Scientist: The target is a bacterial YbhB/YbcL family Raf kinase inhibitor-like protein: MAFKLFSNAFSEGGWIPELHSCQGADLSPSLEWSGAPPETLSYALILEDPDAPAGTWCHWLLYDLGAKVQGLAQGYKPGSLGTSGTNDFGKPGYGGPCPPKGGPHRYFFKLHALATHTLGLPAGVKRAELLKALQGHVLAEARYMGRFERR

The starting nanobody, numbered sequentially along its chain, is: QVQLQESGGGLEQAGDSLRLSCAASGLTSRIAISGWFRQAPGKEREFVAYIFRYIPKTYYTNSVKGRFTISRDNAKNTVYLQMNSLKPEDTAVYYCARSLSYGGDTKEEQYDYWGQGTQVTVSS

Co-folded model of the target and the binder:
């Protein structure tokens, strides 16, 4: 079975509800995944908006999720599972969609299955450092995309 | 949720300097961008500058480039506008604004929170 990432909050390519955005409670959506390579020892999750005018905007960095973890409940709190990096809002954990008014942006949830138990990183690393640490450890990647627009 | 208070306005002579401050209170954790706008008598409010909260990027309207500097102190939830080489045409009420949007923009409708304004008057 292929490595797949999924959310019950919205369909692939569908609209992310306001609940998960700056216009609502800003809670992370639920996520589920399956079909990771059997060699998988941990996961790393990156949420990013490539459509941001200032360049790719990082919304969530989460790493060192154990191999038996197969999902995240709505409303993830830093310190509960895995280790949280610092998103581009300057905070650990999830920061939801908040694009400029006047058009939808795409939000990619990218889950990496890793051949190591840990990346050896402290909490609070930024996207560039996490991407560097992933090199050479990624067995597979699963993606899930949702859209959000502020009017 | 977020309240903004400008300070530091006043009367200056052309060529002098002035620093404006904008303190934020309330739920500021999602503020992504802070900006300054100004409104001269009888004119529309116009964009002056913006700064990202956690990315080292700024943008200025052409008439203030090289003279004004926007900066921030995130620990104090405060944004500053250093106004050097003041000209009579800088006379205006200066408004600070903050946005949850991370897009950076010169249009006032992209800003979610506004201060009450502080008067800057520059005499010739």
């Amino acid at each position: 079975m292929a490595f797949k990432l999924f959310s019950n909050a919205f369909s692939e390519g569908g609209w992310i509800p306001e609940l998960h955005s700056c216009q609502g409670a800003d809670l992370s959506p639920s996520l589920e995944w399956s079909g990771a390579p059997p060699e998988t020892l941990s996961y790393a999750l990156i949420l990013e908006d490539p459509d941001a005018p200032a360049g790719t905007w990082c919304h969530w960095l989460l790493y060192d999720l154990g191999a038996k973890v197969q999902g995240l409940a709505q409303g993830y709190k830093p310190g509960s599972l895995g280790t949280s990096g610092t998103n581009d809002f300057g905070k650990p954990g999830y920061g939801g969609p908040c694009p400029p008014k006047g058009g939808p942006h795409r939000y990619f949830f990218k889950l990496h299955a890793l051949a190591t138990h840990t990346l050896g990183l402290p909490a609070g690393v930024k996207r560039a450092e996490l991407l560097k640490a992933l090199q050479g450890h990624v067995l597979a990647e699963a993606r899930y995309m949702g859209r959000f627009e502020r009017r | 949720q977020v309240q903004l208070q400008e300070s530091g306005g006043g009367l200056e002579q052309a060529g002098d300097s002035l620093r404006l401050s904008c303190a934020a209170s309330g739920l500021t954790s999602r503020i992504a961008i802070s900006g300054w706008f100004r409104q001269a008598p009888g004119k529309e409010r116009e964009f002056v500058a913006y700064i990202f909260r956690y990315i080292p990027k700024t943008y200025y309207t052409n008439s203030v480039k090289g003279r004004f500097t926007i900066s921030r102190d995130n620990a104090k939830n405060t944004v500053y506008l250093q106004m050097n080489s003041l000209k009579p045409e800088d006379t205006a009420v200066y408004y600070c604004a903050r946005s949850l949007s991370y897009g950076g923009d010169t249009k006032e409708e992209q800003y979610d929170y506004w201060g009450q304004g502080t008067q800057v008057t520059v005499s010739s």

All structures and binding effects here are computed, not measured.

As a first step, how would you classify the binder swap S101Y: affinity-enhancing, affinity-reducing or neutral?

Colleague: Affinity-reducing, by prediction. The binder's S101, in CDR3, only grazes target C98, P99, P100 and R150. The tyrosine variant cannot be placed reliably, so its contacts are unknown. The ring may be hard to accommodate in this version of the loop. Serine stays.

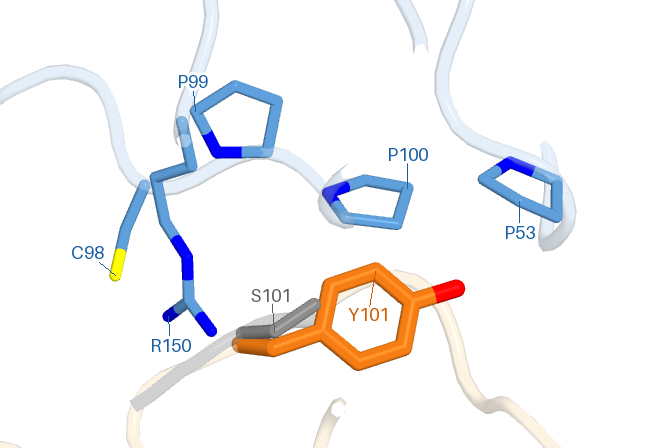
S101Y near target C98, P99, P100 and R150, with the old side chain gray, the new one orange and target residues blue. Throughout, dashed lines are the polar contacts of just the one model drawn; only those that persist from model to model count as bonds in the text.

Scientist: What does Q110E do to binding?

Colleague: It is predicted to impair it. Q110, in CDR3, rests against target K101 and hydrogen bonds to its backbone. Glutamate might seem a natural partner for lysine, but no dependable bound structure emerges. Losing the amide's hydrogen bond donor could be the reason, so glutamine remains.

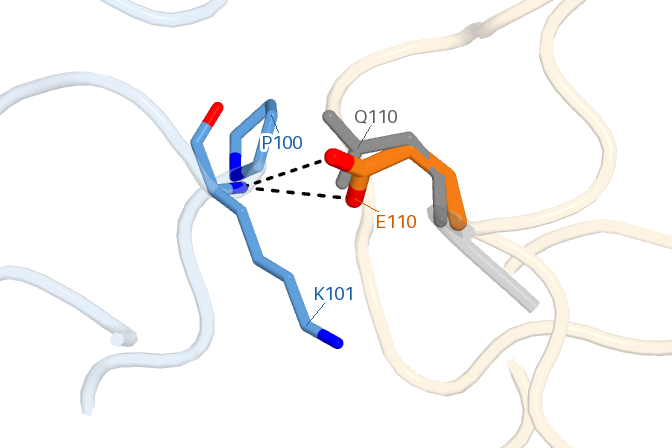
Q110E beside target P100 and K101.

Scientist: Is A32V harmful or helpful?

Colleague: Helpful, the prediction suggests. A32, in CDR1, has no lasting contact, whereas valine reaches target W57 and F89. Its extra methyl groups probably fill space against those aromatic rings. Binder I55 also gains contact with target D88, while binder R30 loses its contact with target F89 and its hydrogen bond to the G96 backbone. The A32V variant becomes the best design so far.

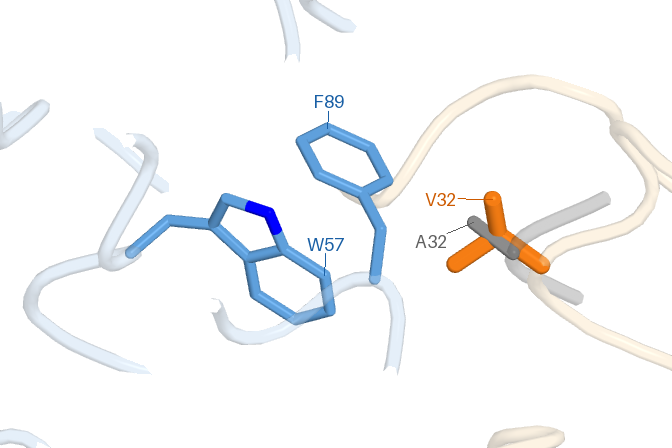
A32V with target W57 and F89.

Scientist: On that design, how would you classify G103P?

Colleague: As affinity-reducing in the model. G103, in CDR3, brushes target P53 and P100, and the proline variant's placement is uncertain. Proline restricts the backbone and removes its amide hydrogen, which may not suit this part of the loop. Glycine stays.

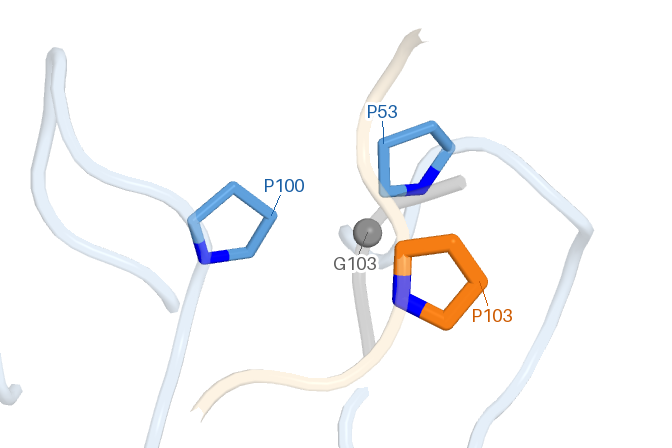
G103P near target P53 and P100.

Scientist: Explain what Y102R does.

Colleague: It greatly impairs predicted binding. The binder's Y102, in CDR3, hydrogen bonds to target D49, H59 and Y107, and nestles among A52, W57, F89, C98 and P99. Arginine could in principle pair with the aspartate, but the variant finds no convincing fit. This pocket seems to need an aromatic ring with a polar tip, so tyrosine is kept.

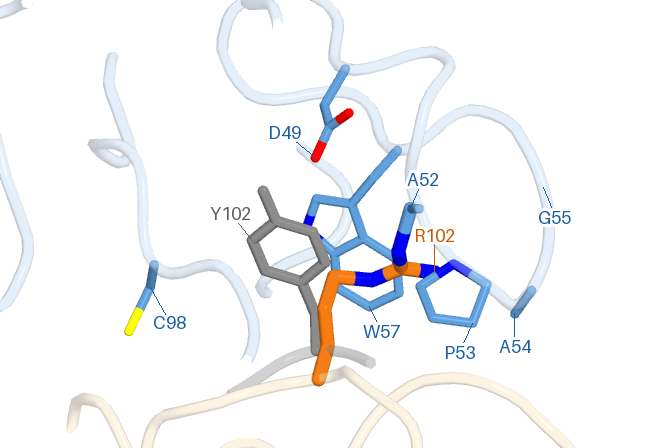
Y102R with target D49, A52, W57 and C98.

Scientist: Does G103L harm or help?

Colleague: It is expected to do considerable harm. Leucine replaces the glycine beside target P53 and P100, and the modelled complex becomes unreliable. Since leucine is much less restrictive to the backbone than proline, a shortage of room may be part of the problem. The swap is dropped.

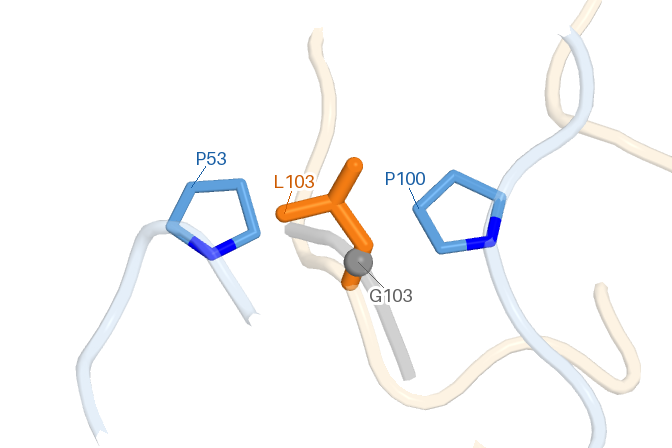
G103L beside target P53 and P100.

Scientist: Would you call L100A enhancing, reducing or neutral?

Colleague: About neutral for predicted affinity. The binder's L100, in CDR3, skims target C98 and R150, and alanine keeps only the faint C98 contact. Binder I55 also loses touch with target D88. Leucine apparently contributes little, but trimming it gains nothing, so the best design so far is unchanged.

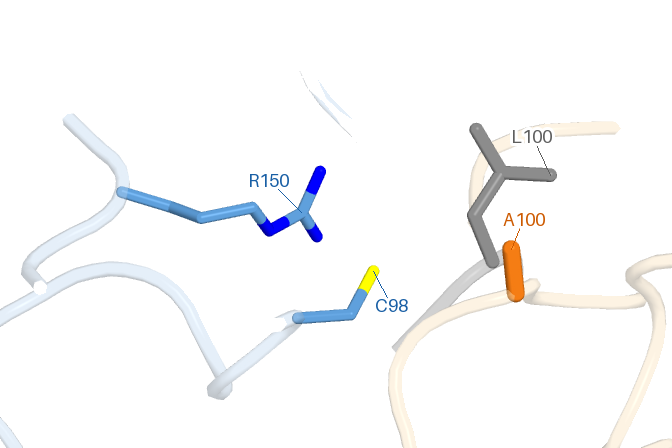
L100A near target C98 and R150.

Scientist: What does G103V do to binding?

Colleague: It weakens it, according to the prediction. Glycine's light contact with target P53 and P100 gives way to an arrangement too uncertain to interpret. Valine is smaller than leucine but branches next to the backbone, so it may still crowd the site or strain the loop. Glycine is retained.

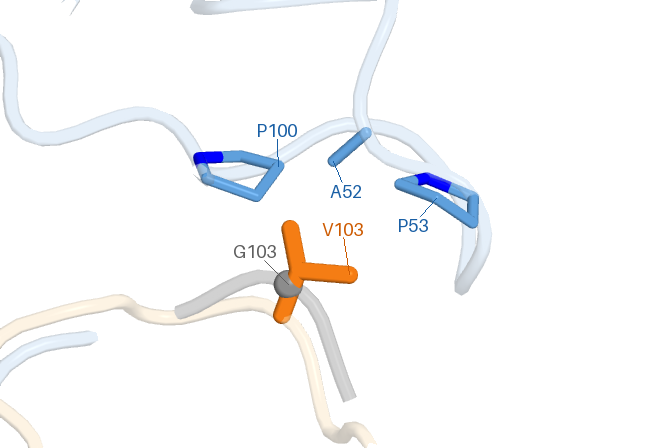
G103V with target A52, P53 and P100.

Scientist: Is S101P harmful or helpful?

Colleague: Very harmful, it appears from the model. Serine sits lightly against the target's C98 to P100 stretch and R150, while the proline variant has no trustworthy placement. Constraining the backbone here might disturb the binder's neighbouring Y102 in its pocket. Serine stays.

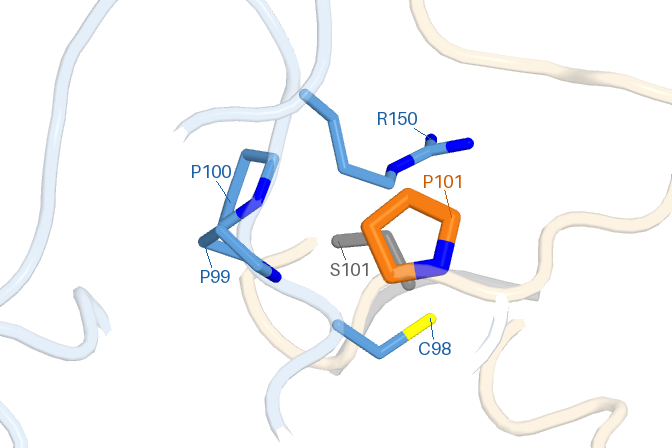
S101P near target C98, P99, P100 and R150.

Scientist: And how would you classify S101K?

Colleague: Strongly affinity-reducing, as computed. There is no clear bound arrangement to compare with serine's glancing contacts. Lysine would bring a positive charge close to target R150, so repulsion is a plausible contributor. It is not carried forward.

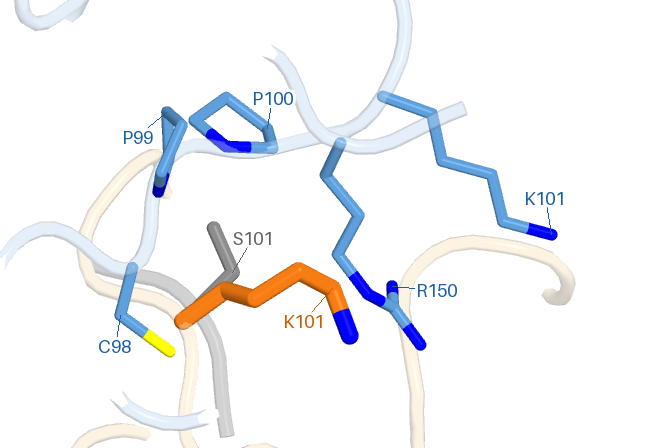
S101K with target C98, P99, P100, K101 and R150.

Scientist: What is the effect of F52D?

Colleague: It severely impairs modelled binding. The binder's F52, in CDR2, lies against target A54 and W57, and the aspartate variant does not settle convincingly on the target. A short, charged side chain is probably a poor cover for that nonpolar surface and is costly to take out of water. Phenylalanine stays.

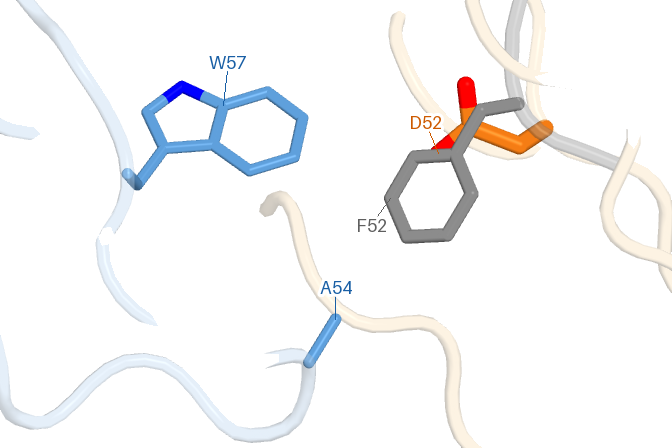
F52D beside target A54 and W57.

Scientist: Is S101D a help or a harm?

Colleague: A harm, by prediction, though less than lysine. Aspartate might pair with target R150, which serine only brushes, but the structure is too uncertain to show that. Both charges fare badly, perhaps because neither suits the target's nearby C98, P99 and P100. The best design so far still carries only A32V.

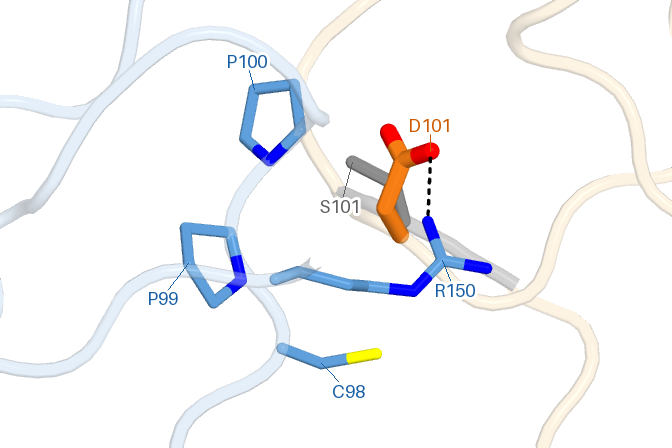
S101D near target C98, P99, P100 and R150.

Scientist: Which class does L100I fall into?

Colleague: Affinity-enhancing, in the prediction. Where leucine skims target C98 and R150, isoleucine presses against C98. Moving the branch closer to the backbone may improve the fit or steady CDR3. However, binder V32 loses contact with target W57, and binder D112 loses its salt bridge to target R150, so the contacts only partly explain the gain. A32V+L100I is now the best design so far.

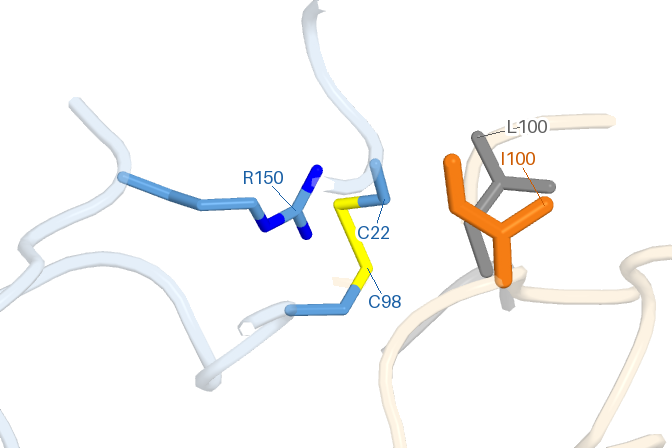
L100I with target C22, C98 and R150.

Scientist: With that in place, what does G103A do?

Colleague: It impairs predicted binding. Alanine makes firmer contact with target P100 than glycine does, and binder V32 and D112 regain their contacts with target W57 and R150. Those gains don't explain the decline. Since even one methyl group is unfavorable, the loop may need a backbone shape that glycine adopts most easily. Glycine remains.

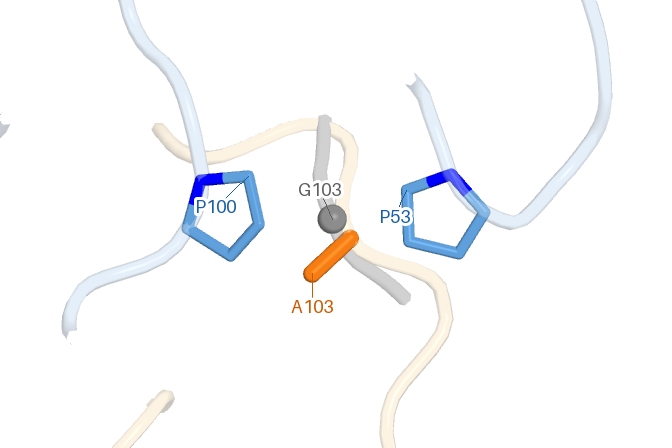
G103A beside target P53 and P100.

Scientist: Is S101Y harmful or helpful on the A32V+L100I design?

Colleague: Helpful here, the model indicates. In this design, serine hydrogen bonds to the backbone of target C98 and P99. Tyrosine instead lies against target C22, C98, P99 and R150 and hydrogen bonds to Q23. Binder Y102 gains a backbone-to-backbone hydrogen bond with target C98, and the V32 contact with W57 and the D112 salt bridge to R150 return, though binder Q110 loses contact with target P100.

The same swap lowers predicted affinity in the starting design, so A32V, L100I or both may position the loop to accept the ring. These steps don't separate their roles. S101Y joins the best design so far.

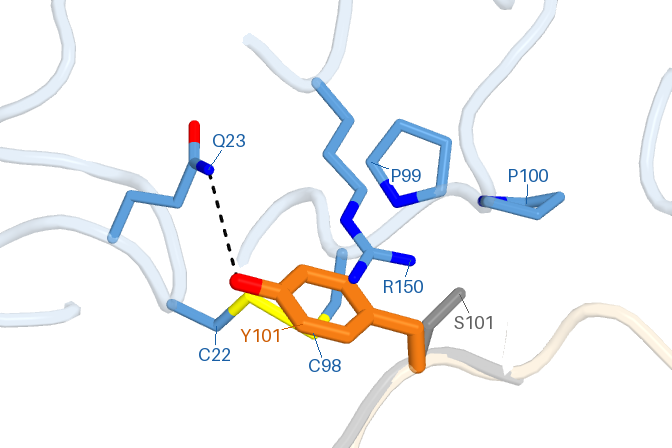
S101Y with target C22, Q23, C98, P99 and R150.

Scientist: How would you classify Y54F?

Colleague: Essentially neutral for computed affinity. At binder position 54, in CDR2, either ring rests against target F89 and G90, and the binder's backbone keeps its hydrogen bond to target K126. The hydroxyl therefore seems dispensable, but removing it brings no clear gain, so tyrosine stays.

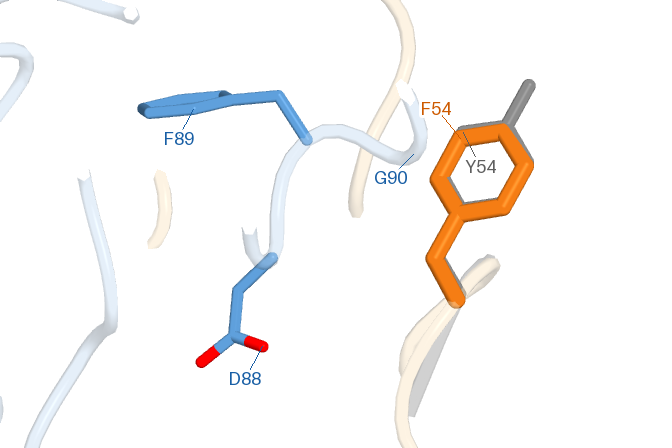
Y54F near target D88, F89 and G90.

Scientist: Which design is best overall?

Colleague: A32V+L100I+S101Y. It is predicted to bind far better than the start, although its modelled interface is only moderately certain. Its sequence is: QVQLQESGGGLEQAGDSLRLSCAASGLTSRIVISGWFRQAPGKEREFVAYIFRYIPKTYYTNSVKGRFTISRDNAKNTVYLQMNSLKPEDTAVYYCARSIYYGGDTKEEQYDYWGQGTQVTVSS

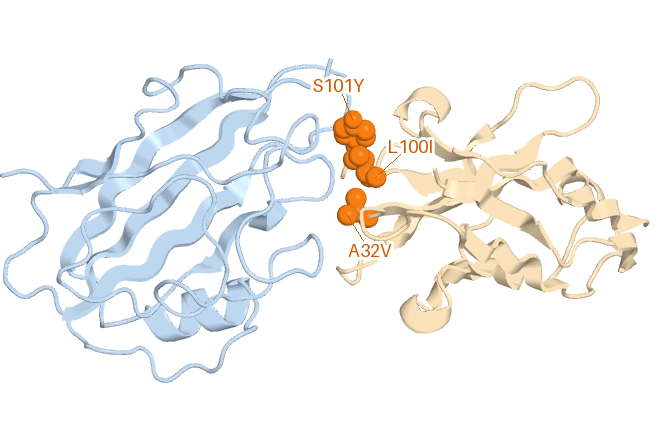
The whole final complex, with the target pale blue, the binder pale orange and the side chains changed from the start as orange spheres.

Scientist: What does this target want from a binder?

Colleague: The predictions favor tyrosine at binder position 102, with its ring in the pocket around target W57, F89, C98 and P99 and hydrogen bonds to D49, H59 and Y107. Around it, they favor nonpolar cover: binder V32 against target W57 and F89, binder F52 against target A54 and W57, and an aromatic ring at binder position 54 against target F89 and G90.

In CDR3, they prefer isoleucine at 100, glycine at 103, and tyrosine at 101 when V32 and I100 are present. Polar support comes from binder Q110 at the target's K101 backbone and binder D112 opposite target R150.

They argue against arginine at binder position 102, aspartate at 52, glutamate at 110 and every tested replacement for glycine at 103. Proline, lysine and aspartate at 101 are also disfavored, though only examined before L100I, and the fit at that position can depend on the rest of the binder.